Client: A tryptophan beside the active-site cysteines is the landmark of this site on thioredoxin, and I have a nanobody design aimed at it.

The target sequence is: MAVAVTTDQTFENDTAKGVTLTDFWATWCGPCRMQSPVVEQLSQEMDNVTFNKMDVDQNPNTAQQFGIMSIPTLLVKKDGEVVDSIVGYHSKEQLQKILDQYL

The starting nanobody is: DVQLQESGGGLVQAGGSLRLSCAASGSISSFEVVGWWRQAPGKEREFVARIYKSGTIELADSVKGRFTISIDSAENTLALQMNRLKPEDTAVYYCFAASLRMYWGQGTQVTVSS

A model of the two together, with the target as the first chain:
Amino acid sequence: MAVAVTTDQTFENDTAKGVTLTDFWATWCGPCRMQSPVVEQLSQEMDNVTFNKMDVDQNPNTAQQFGIMSIPTLLVKKDGEVVDSIVGYHSKEQLQKILDQYL
Amino acid sequence: DVQLQESGGGLVQAGGSLRLSCAASGSISSFEVVGWWRQAPGKEREFVARIYKSGTIELADSVKGRFTISIDSAENTLALQMNRLKPEDTAVYYCFAASLRMYWGQGTQVTVSS
């Protein structure tokens, strides 16, 4: 599946069920530009995870609420609860291994 | 670790002006983006203005023509000049600076009386 856009207003609903991964990014973040294609590729290979992205410049409140102080950060929730916070660039294989722990 | 400290808030009548300043413990010109957000009582924090390392400036539509953002490299401060203030501008104003890590100040209260 494709990576869906989530916002401060929709985040709780977009991450309420199942295993979700949310890519917190900004246009000024160099490593985010390397991380985003990896997340897109993984979203097409893993049907059992919901993948989202959130622009922290447009949506500052969610990052603050969940204590996300660095980007890229990939926030993993299971059935609405945070189970992992992956800070910094990670390869597709690293992310798949991490996500498999929660399935 | 970077610390941000806002100053310049206060009470002002509608139509008046205030200048906010944000001092940083590190070099303010080294961040990819610096800016101002505000939060009115009972509302979420909203974007006001930012300046990118490239020099590109963005302002929220609600403040265009009234607010000006600038960096004073000699003083190592980020400034927000607020003119023609309205009661709707009443909020806590937060300084923001980011590269890979994002930093917020503690905020300064701006109150605009009608």
């Amino acid at each position: 599946m494709a990576v869906a856009v989530t916002t401060d207003q929709t985040f709780e609903n977009d991450t309420a069920k199942g295993v979700t991964l949310t890519d917190f990014w900004a246009t000024w973040c160099g490593p985010c530009r390397m991380q985003s294609p990896v997340v897109e590729q993984l979203s097409q290979e893993m049907d059992n995870v919901t993948f989202n992205k959130m622009d922290v410049d447009q949506n500052p409140n969610t990052a603050q609420q969940f204590g996300i102080m660095s980007i890229p950060t990939l926030l993993v929730k299971k059935d609405g609860e945070v189970v992992d916070s992956i800070v910094g660039y990670h390869s597709k294989e690293q992310l798949q291994k991490i996500l498999d722990q929660y399935l | 670790d970077v610390q941000l400290q806002e100053s310049g808030g206060g009470l002002v009548q509608a139509g008046g002006s205030l200048r906010l300043s944000c001092a940083a413990s590190g070099s303010i010109s080294s961040f990819e983006v610096v800016g101002w957000w505000r939060q009115a009582p009972g509302k979420e924090r909203e974007f006001v203005a930012r300046i990118y390392k490239s020099g590109t400036i963005e302002l929220a539509d609600s403040v265009k023509g009234r607010f000006t953002i600038s960096i004073d490299s000699a003083e190592n401060t980020l400034a927000l000049q607020m003119n023609r203030l309205k009661p709707e501008d009443t909020a806590v104003y937060y300084c923001f600076a980011a590269s890979l890590r994002m930093y917020w100040g503690q905020g300064t209260q701006v109150t605009v009386s009608s």

Consultant: The structures and binding changes I describe all come from computation, not from experiment. Numbering is sequential along each chain, not by an antibody scheme. Your tryptophan is target W28, which the binder's CDR loops surround, while its framework meets target P60 and N61. Each variant is compared with the parent, the best design so far.

Client: Binder R101, in CDR3, only grazes target M69 and S70. What does R101T do?

Consultant: Computed binding goes up, and the substitution is kept. T101 hydrogen-bonds to target S70, although binder R45 loses a backbone hydrogen bond to target N61. A short side chain probably places its hydroxyl well for that serine.

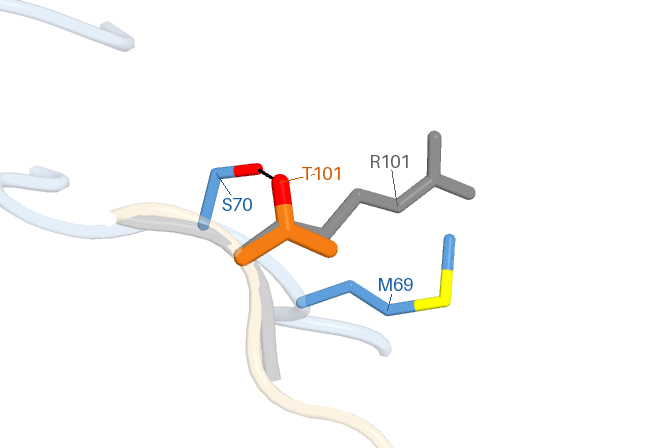
R101T near target M69 and S70, with the old side chain gray, the new one orange and target residues blue. These views use one predicted model apiece and draw its polar contacts as dashes; a bond that most other predictions lack is treated as absent in the text.

Client: In CDR2, R50 lies against target D57 and forms a salt bridge with it. How about R50K?

Consultant: The modelled interaction gets stronger, so K50 joins the parent. The salt bridge stays, binder W37 gains a hydrogen bond to the D57 backbone, binder F96 meets target W28, and the R45 bond returns. The slimmer lysine may let its neighbours settle closer.

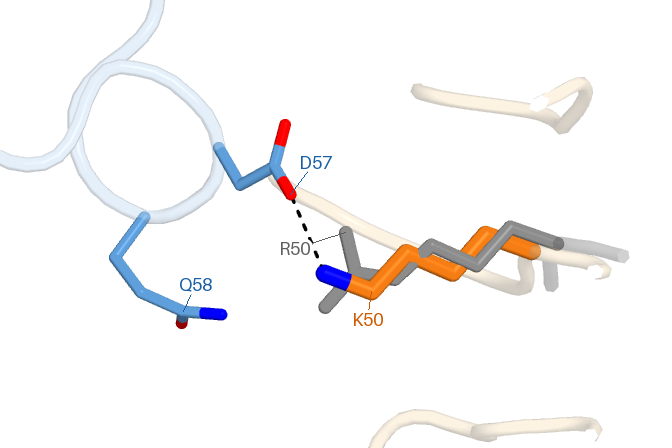
R50K beside target D57 and Q58.

Client: E32, in CDR1, brushes target W28. What happens with E32I?

Consultant: Computed binding goes down sharply, and the binder has no reliable placement. Such a faint original contact doesn't explain the loss.

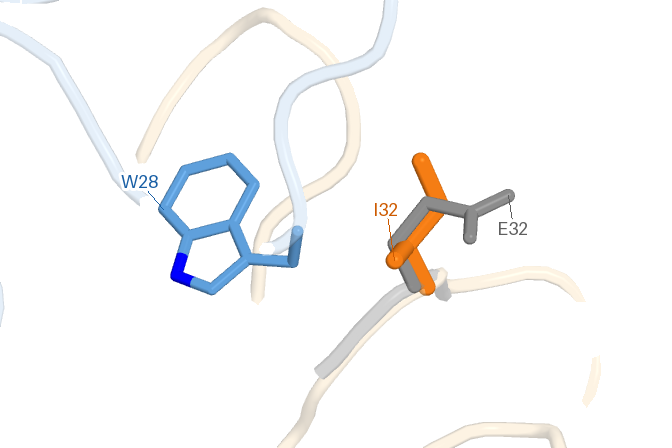
E32I next to target W28.

Client: And F96L, where the CDR3 phenylalanine rests on target W28?

Consultant: Computed binding goes up, and L96 is carried forward. The leucine makes no consistent target contact, and binder W104 loses touch with target P60, so the contacts don't account for the gain.

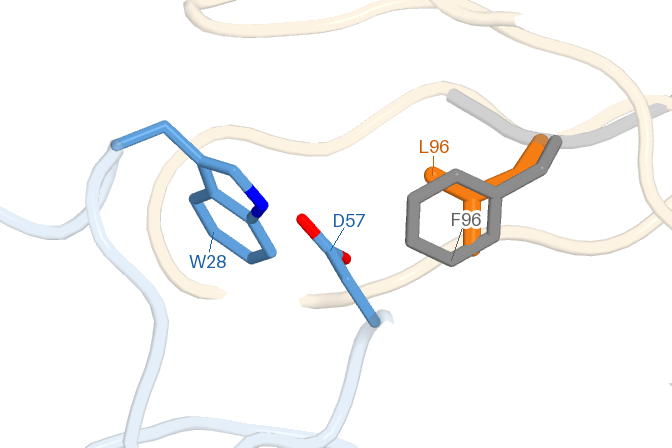
F96L with target W28 and D57.

Client: Binder T101 hydrogen-bonds to target S70. What if T101R restores the arginine?

Consultant: The modelled interaction gets much weaker. Arginine again just skims target M69 and S70, which supports the idea that the threonine's hydrogen bond matters.

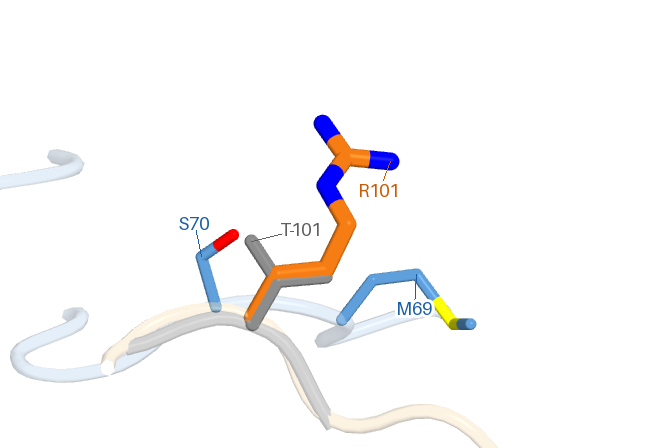
T101R alongside target M69 and S70.

Client: M102, in CDR3, nestles against target W28, V56 and M69, and bonds backbone to backbone with M69. How does M102I fare?

Consultant: Computed binding falls a long way, leaving no trustworthy pose. Isoleucine branches near the backbone and may not fit where flexible methionine does.

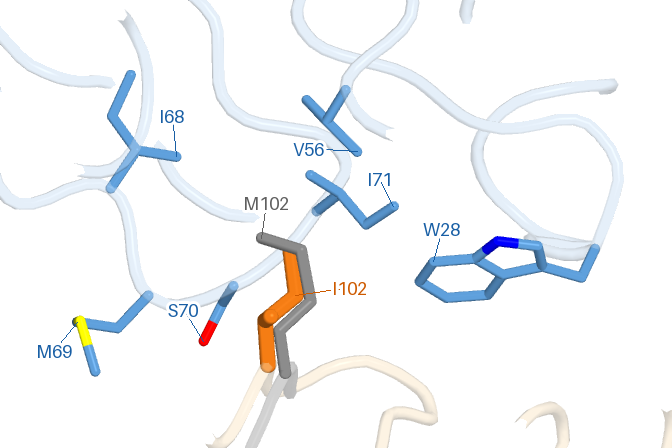
M102I among target W28, V56 and I68 to I71.

Client: Binder K50 has its salt bridge to target D57. What does K50R give in this parent?

Consultant: A far weaker modelled interaction, without a dependable pose. Arginine does form that bridge in the earlier designs carrying F96, so how well it is tolerated seems to depend on its surroundings.

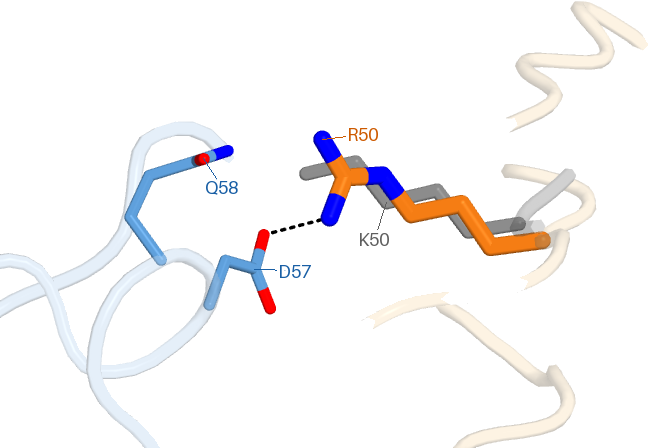
K50R near target D57 and Q58.

Client: Back at binder T101, the partner of target S70, what about T101K?

Consultant: Computed binding goes down steeply. Lysine hardly engages target M69 and S70, and added contact between binder K50 and target D57 doesn't compensate. Both long, positive side chains lack the S70 hydrogen bond, a likely cause.

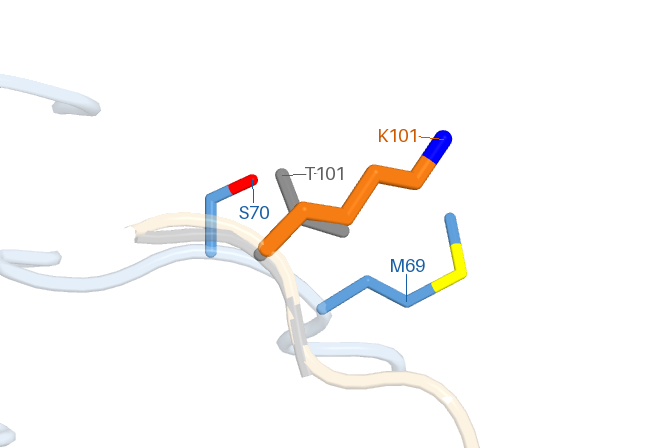
T101K beside target M69 and S70.

Client: Suppose M102W replaces the binder methionine that touches target W28, V56 and M69.

Consultant: The modelled interaction becomes much weaker, and no convincing arrangement emerges. The rigid indole is probably too bulky for that space, despite being hydrophobic.

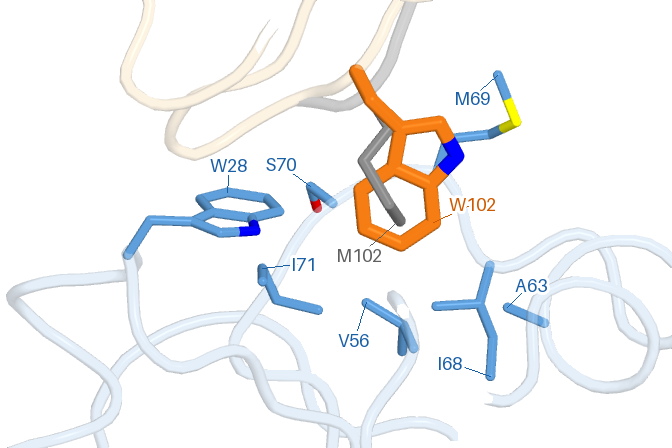
M102W amid target W28, V56, A63 and I68 to I71.

Client: L100, in CDR3, leans on target P31 and shares a backbone hydrogen bond with target I71. What comes of L100S?

Consultant: Computed binding is about level, and the parent keeps leucine. Serine gives up the P31 contact but holds the backbone bond, suggesting that the main chain does the work here.

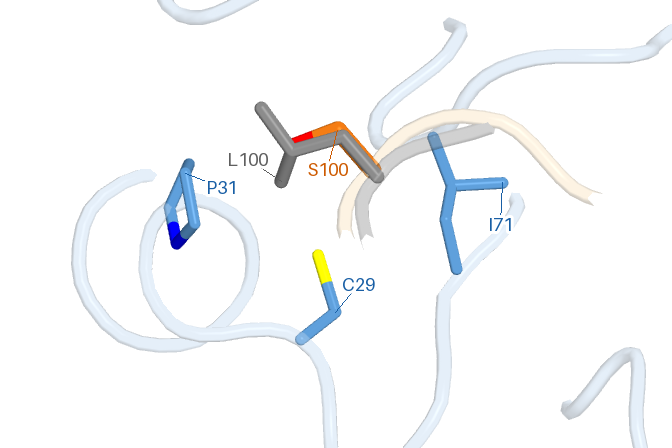
L100S with target C29, P31 and I71.

Client: What about K50Y, at the binder lysine paired with target D57?

Consultant: Computed binding drops heavily, and the binder's position becomes uncertain. Uncharged tyrosine cannot form the salt bridge, and given the arginine results, size probably counts too.

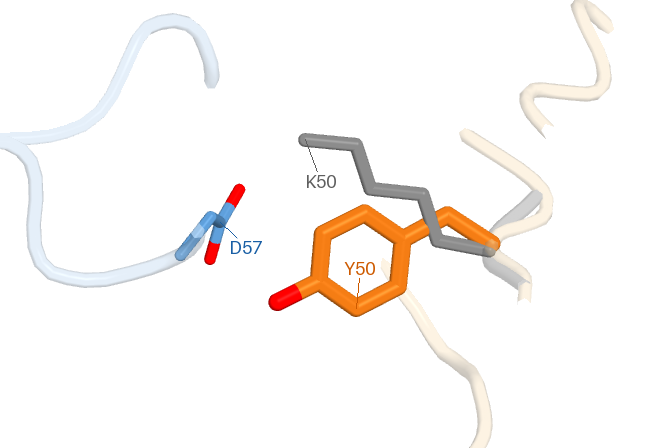
K50Y near target D57, with the variant laid onto the parent's pose.

Client: V33, in CDR1, sits against target W28. How does V33Y do?

Consultant: The modelled interaction gets far weaker, with no well-defined pose. A large ring plausibly crowds the tryptophan where valine fits.

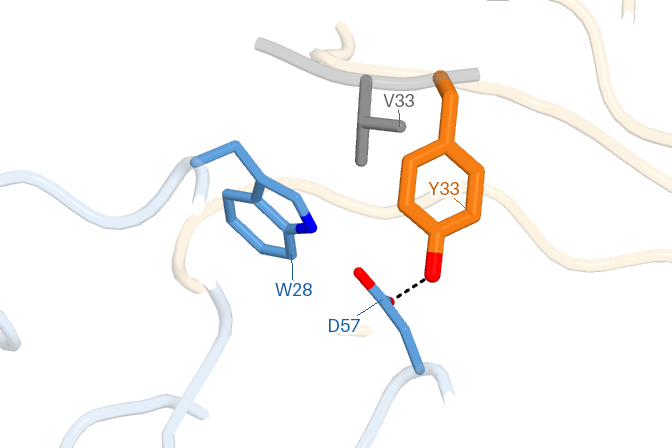
V33Y beside target W28 and D57.

Client: Y52P and S99F come together. In CDR2, Y52 hydrogen-bonds to target T27 and contacts W28, while S99, in CDR3, only brushes that tryptophan. What is the result?

Consultant: Computed binding goes up, and both substitutions enter the parent. P52 has no lasting target contact, F99 still only brushes W28, and binder E44 loses its hydrogen bond to target Q9. The contacts offer no explanation, and neither substitution can be credited alone.

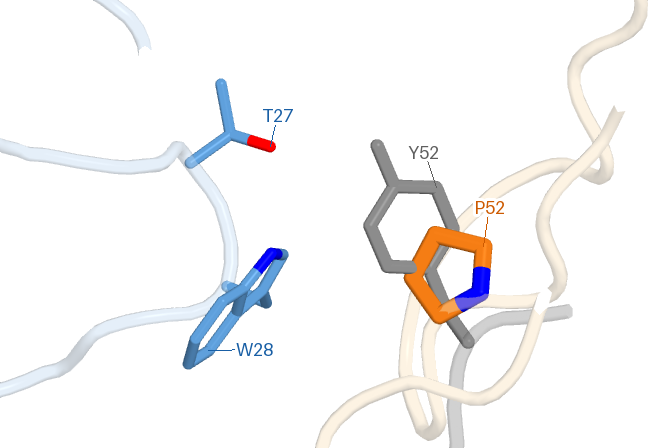
Y52P next to target T27 and W28.

Client: Binder E58, in CDR2, lightly touches target Q58. And E58D?

Consultant: The modelled interaction is essentially unchanged, so E58 stays. The shorter aspartate makes no regular target contact, and there is apparently little to lose here.

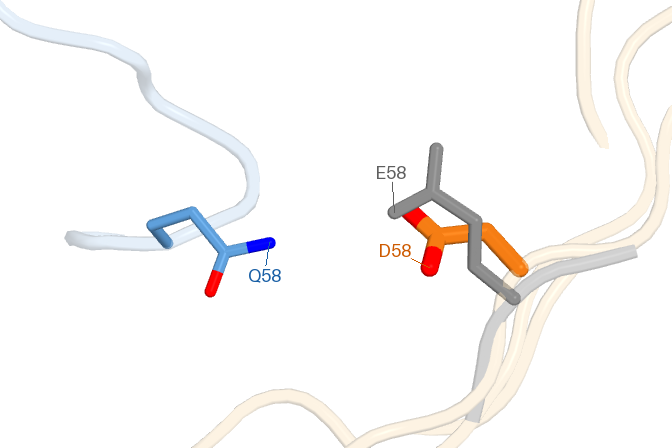
E58D near target Q58.

Client: With P52 and F99 in place, binder K50 still pairs with target D57. What does K50R do now?

Consultant: Computed binding again goes far down, with no reliable pose. Lysine beats arginine in every background compared, so the broader guanidinium group may simply fit this spot less well.

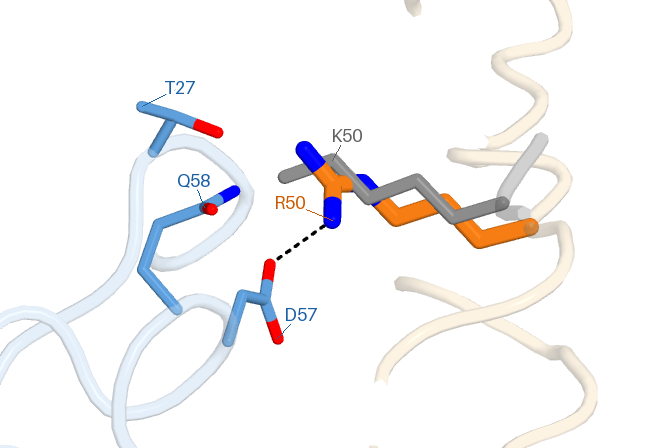
K50R with target T27, D57 and Q58.

Client: Take L100V with M102Y. Binder L100 touches target P31, binder M102 touches target W28 and M69, and their backbones bond to I71 and M69 respectively.

Consultant: The pair makes the modelled interaction much weaker. Both backbone bonds survive, valine loses P31, and tyrosine contacts target W28, V56 and I71 while hydrogen-bonding to D57. Extra contacts need not mean a better fit. Earlier variants make position 102 the likelier cause, but this one doesn't separate the two.

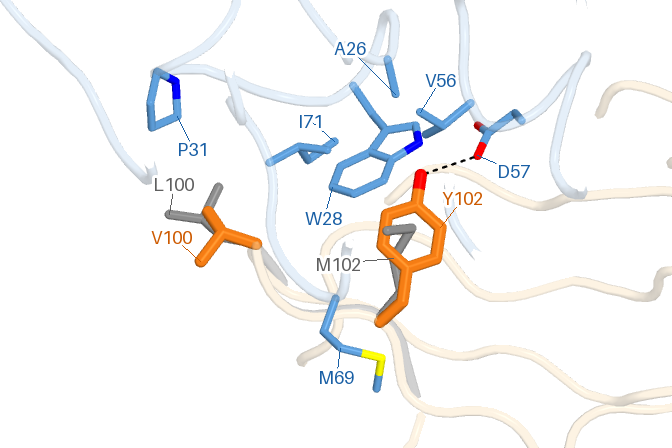
M102Y and L100V among target W28, P31, V56, D57, M69 and I71.

Client: What if L100G removes the binder side chain resting on target P31?

Consultant: Computed binding holds roughly steady, and the parent stands. Glycine retains the backbone bond to target I71, again suggesting that this side chain is dispensable.

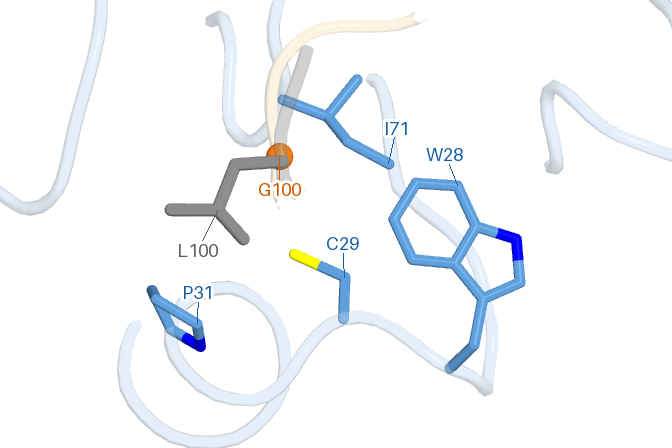
L100G near target W28, C29, P31 and I71.

Client: A98, in CDR3, is tucked against target W28. What follows from A98M?

Consultant: Computed binding goes down greatly, and no credible placement remains. There is probably too little room beside the tryptophan for a long side chain.

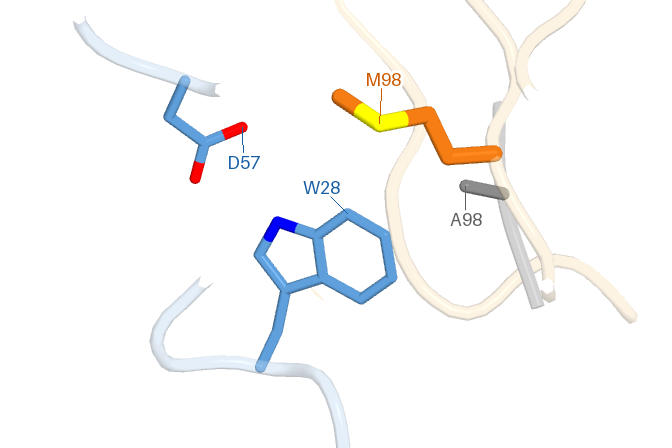
A98M beside target W28 and D57.

Client: Which design comes out best overall?

Consultant: The one carrying R50K, Y52P, F96L, S99F and R101T. Its modelled interaction is far stronger than that of the starting design, and its interface is predicted with confidence.

Its sequence is: DVQLQESGGGLVQAGGSLRLSCAASGSISSFEVVGWWRQAPGKEREFVAKIPKSGTIELADSVKGRFTISIDSAENTLALQMNRLKPEDTAVYYCLAAFLTMYWGQGTQVTVSS

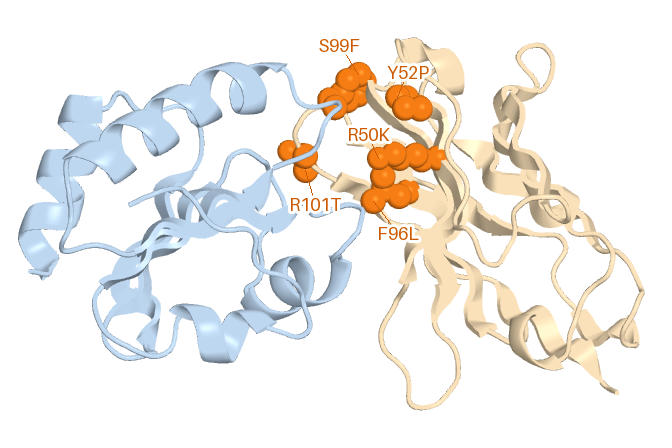
The whole final complex, with the target pale blue, the binder pale orange and side chains that differ from the start as orange spheres.

Client: So what does this target want from a binder?

Consultant: The predictions favor compact hydrophobic side chains against target W28, namely binder V33 and A98, with a flexible methionine at 102. They favor a CDR3 backbone that hydrogen-bonds to target M69 and I71, threonine at 101 for target S70, and lysine at 50 for target D57. Framework W37, E44 and R45 cover target D57, P60 and N61, though no variant tests them. Binder L96 and the P52 and F99 pair are also favored, for unclear reasons, while 100 accepts serine or glycine and 58 accepts aspartate.

The predictions argue against bulk at binder 33 or 98, branched or aromatic residues at 102, long positive side chains at 101, arginine or tyrosine at 50, and isoleucine in place of E32.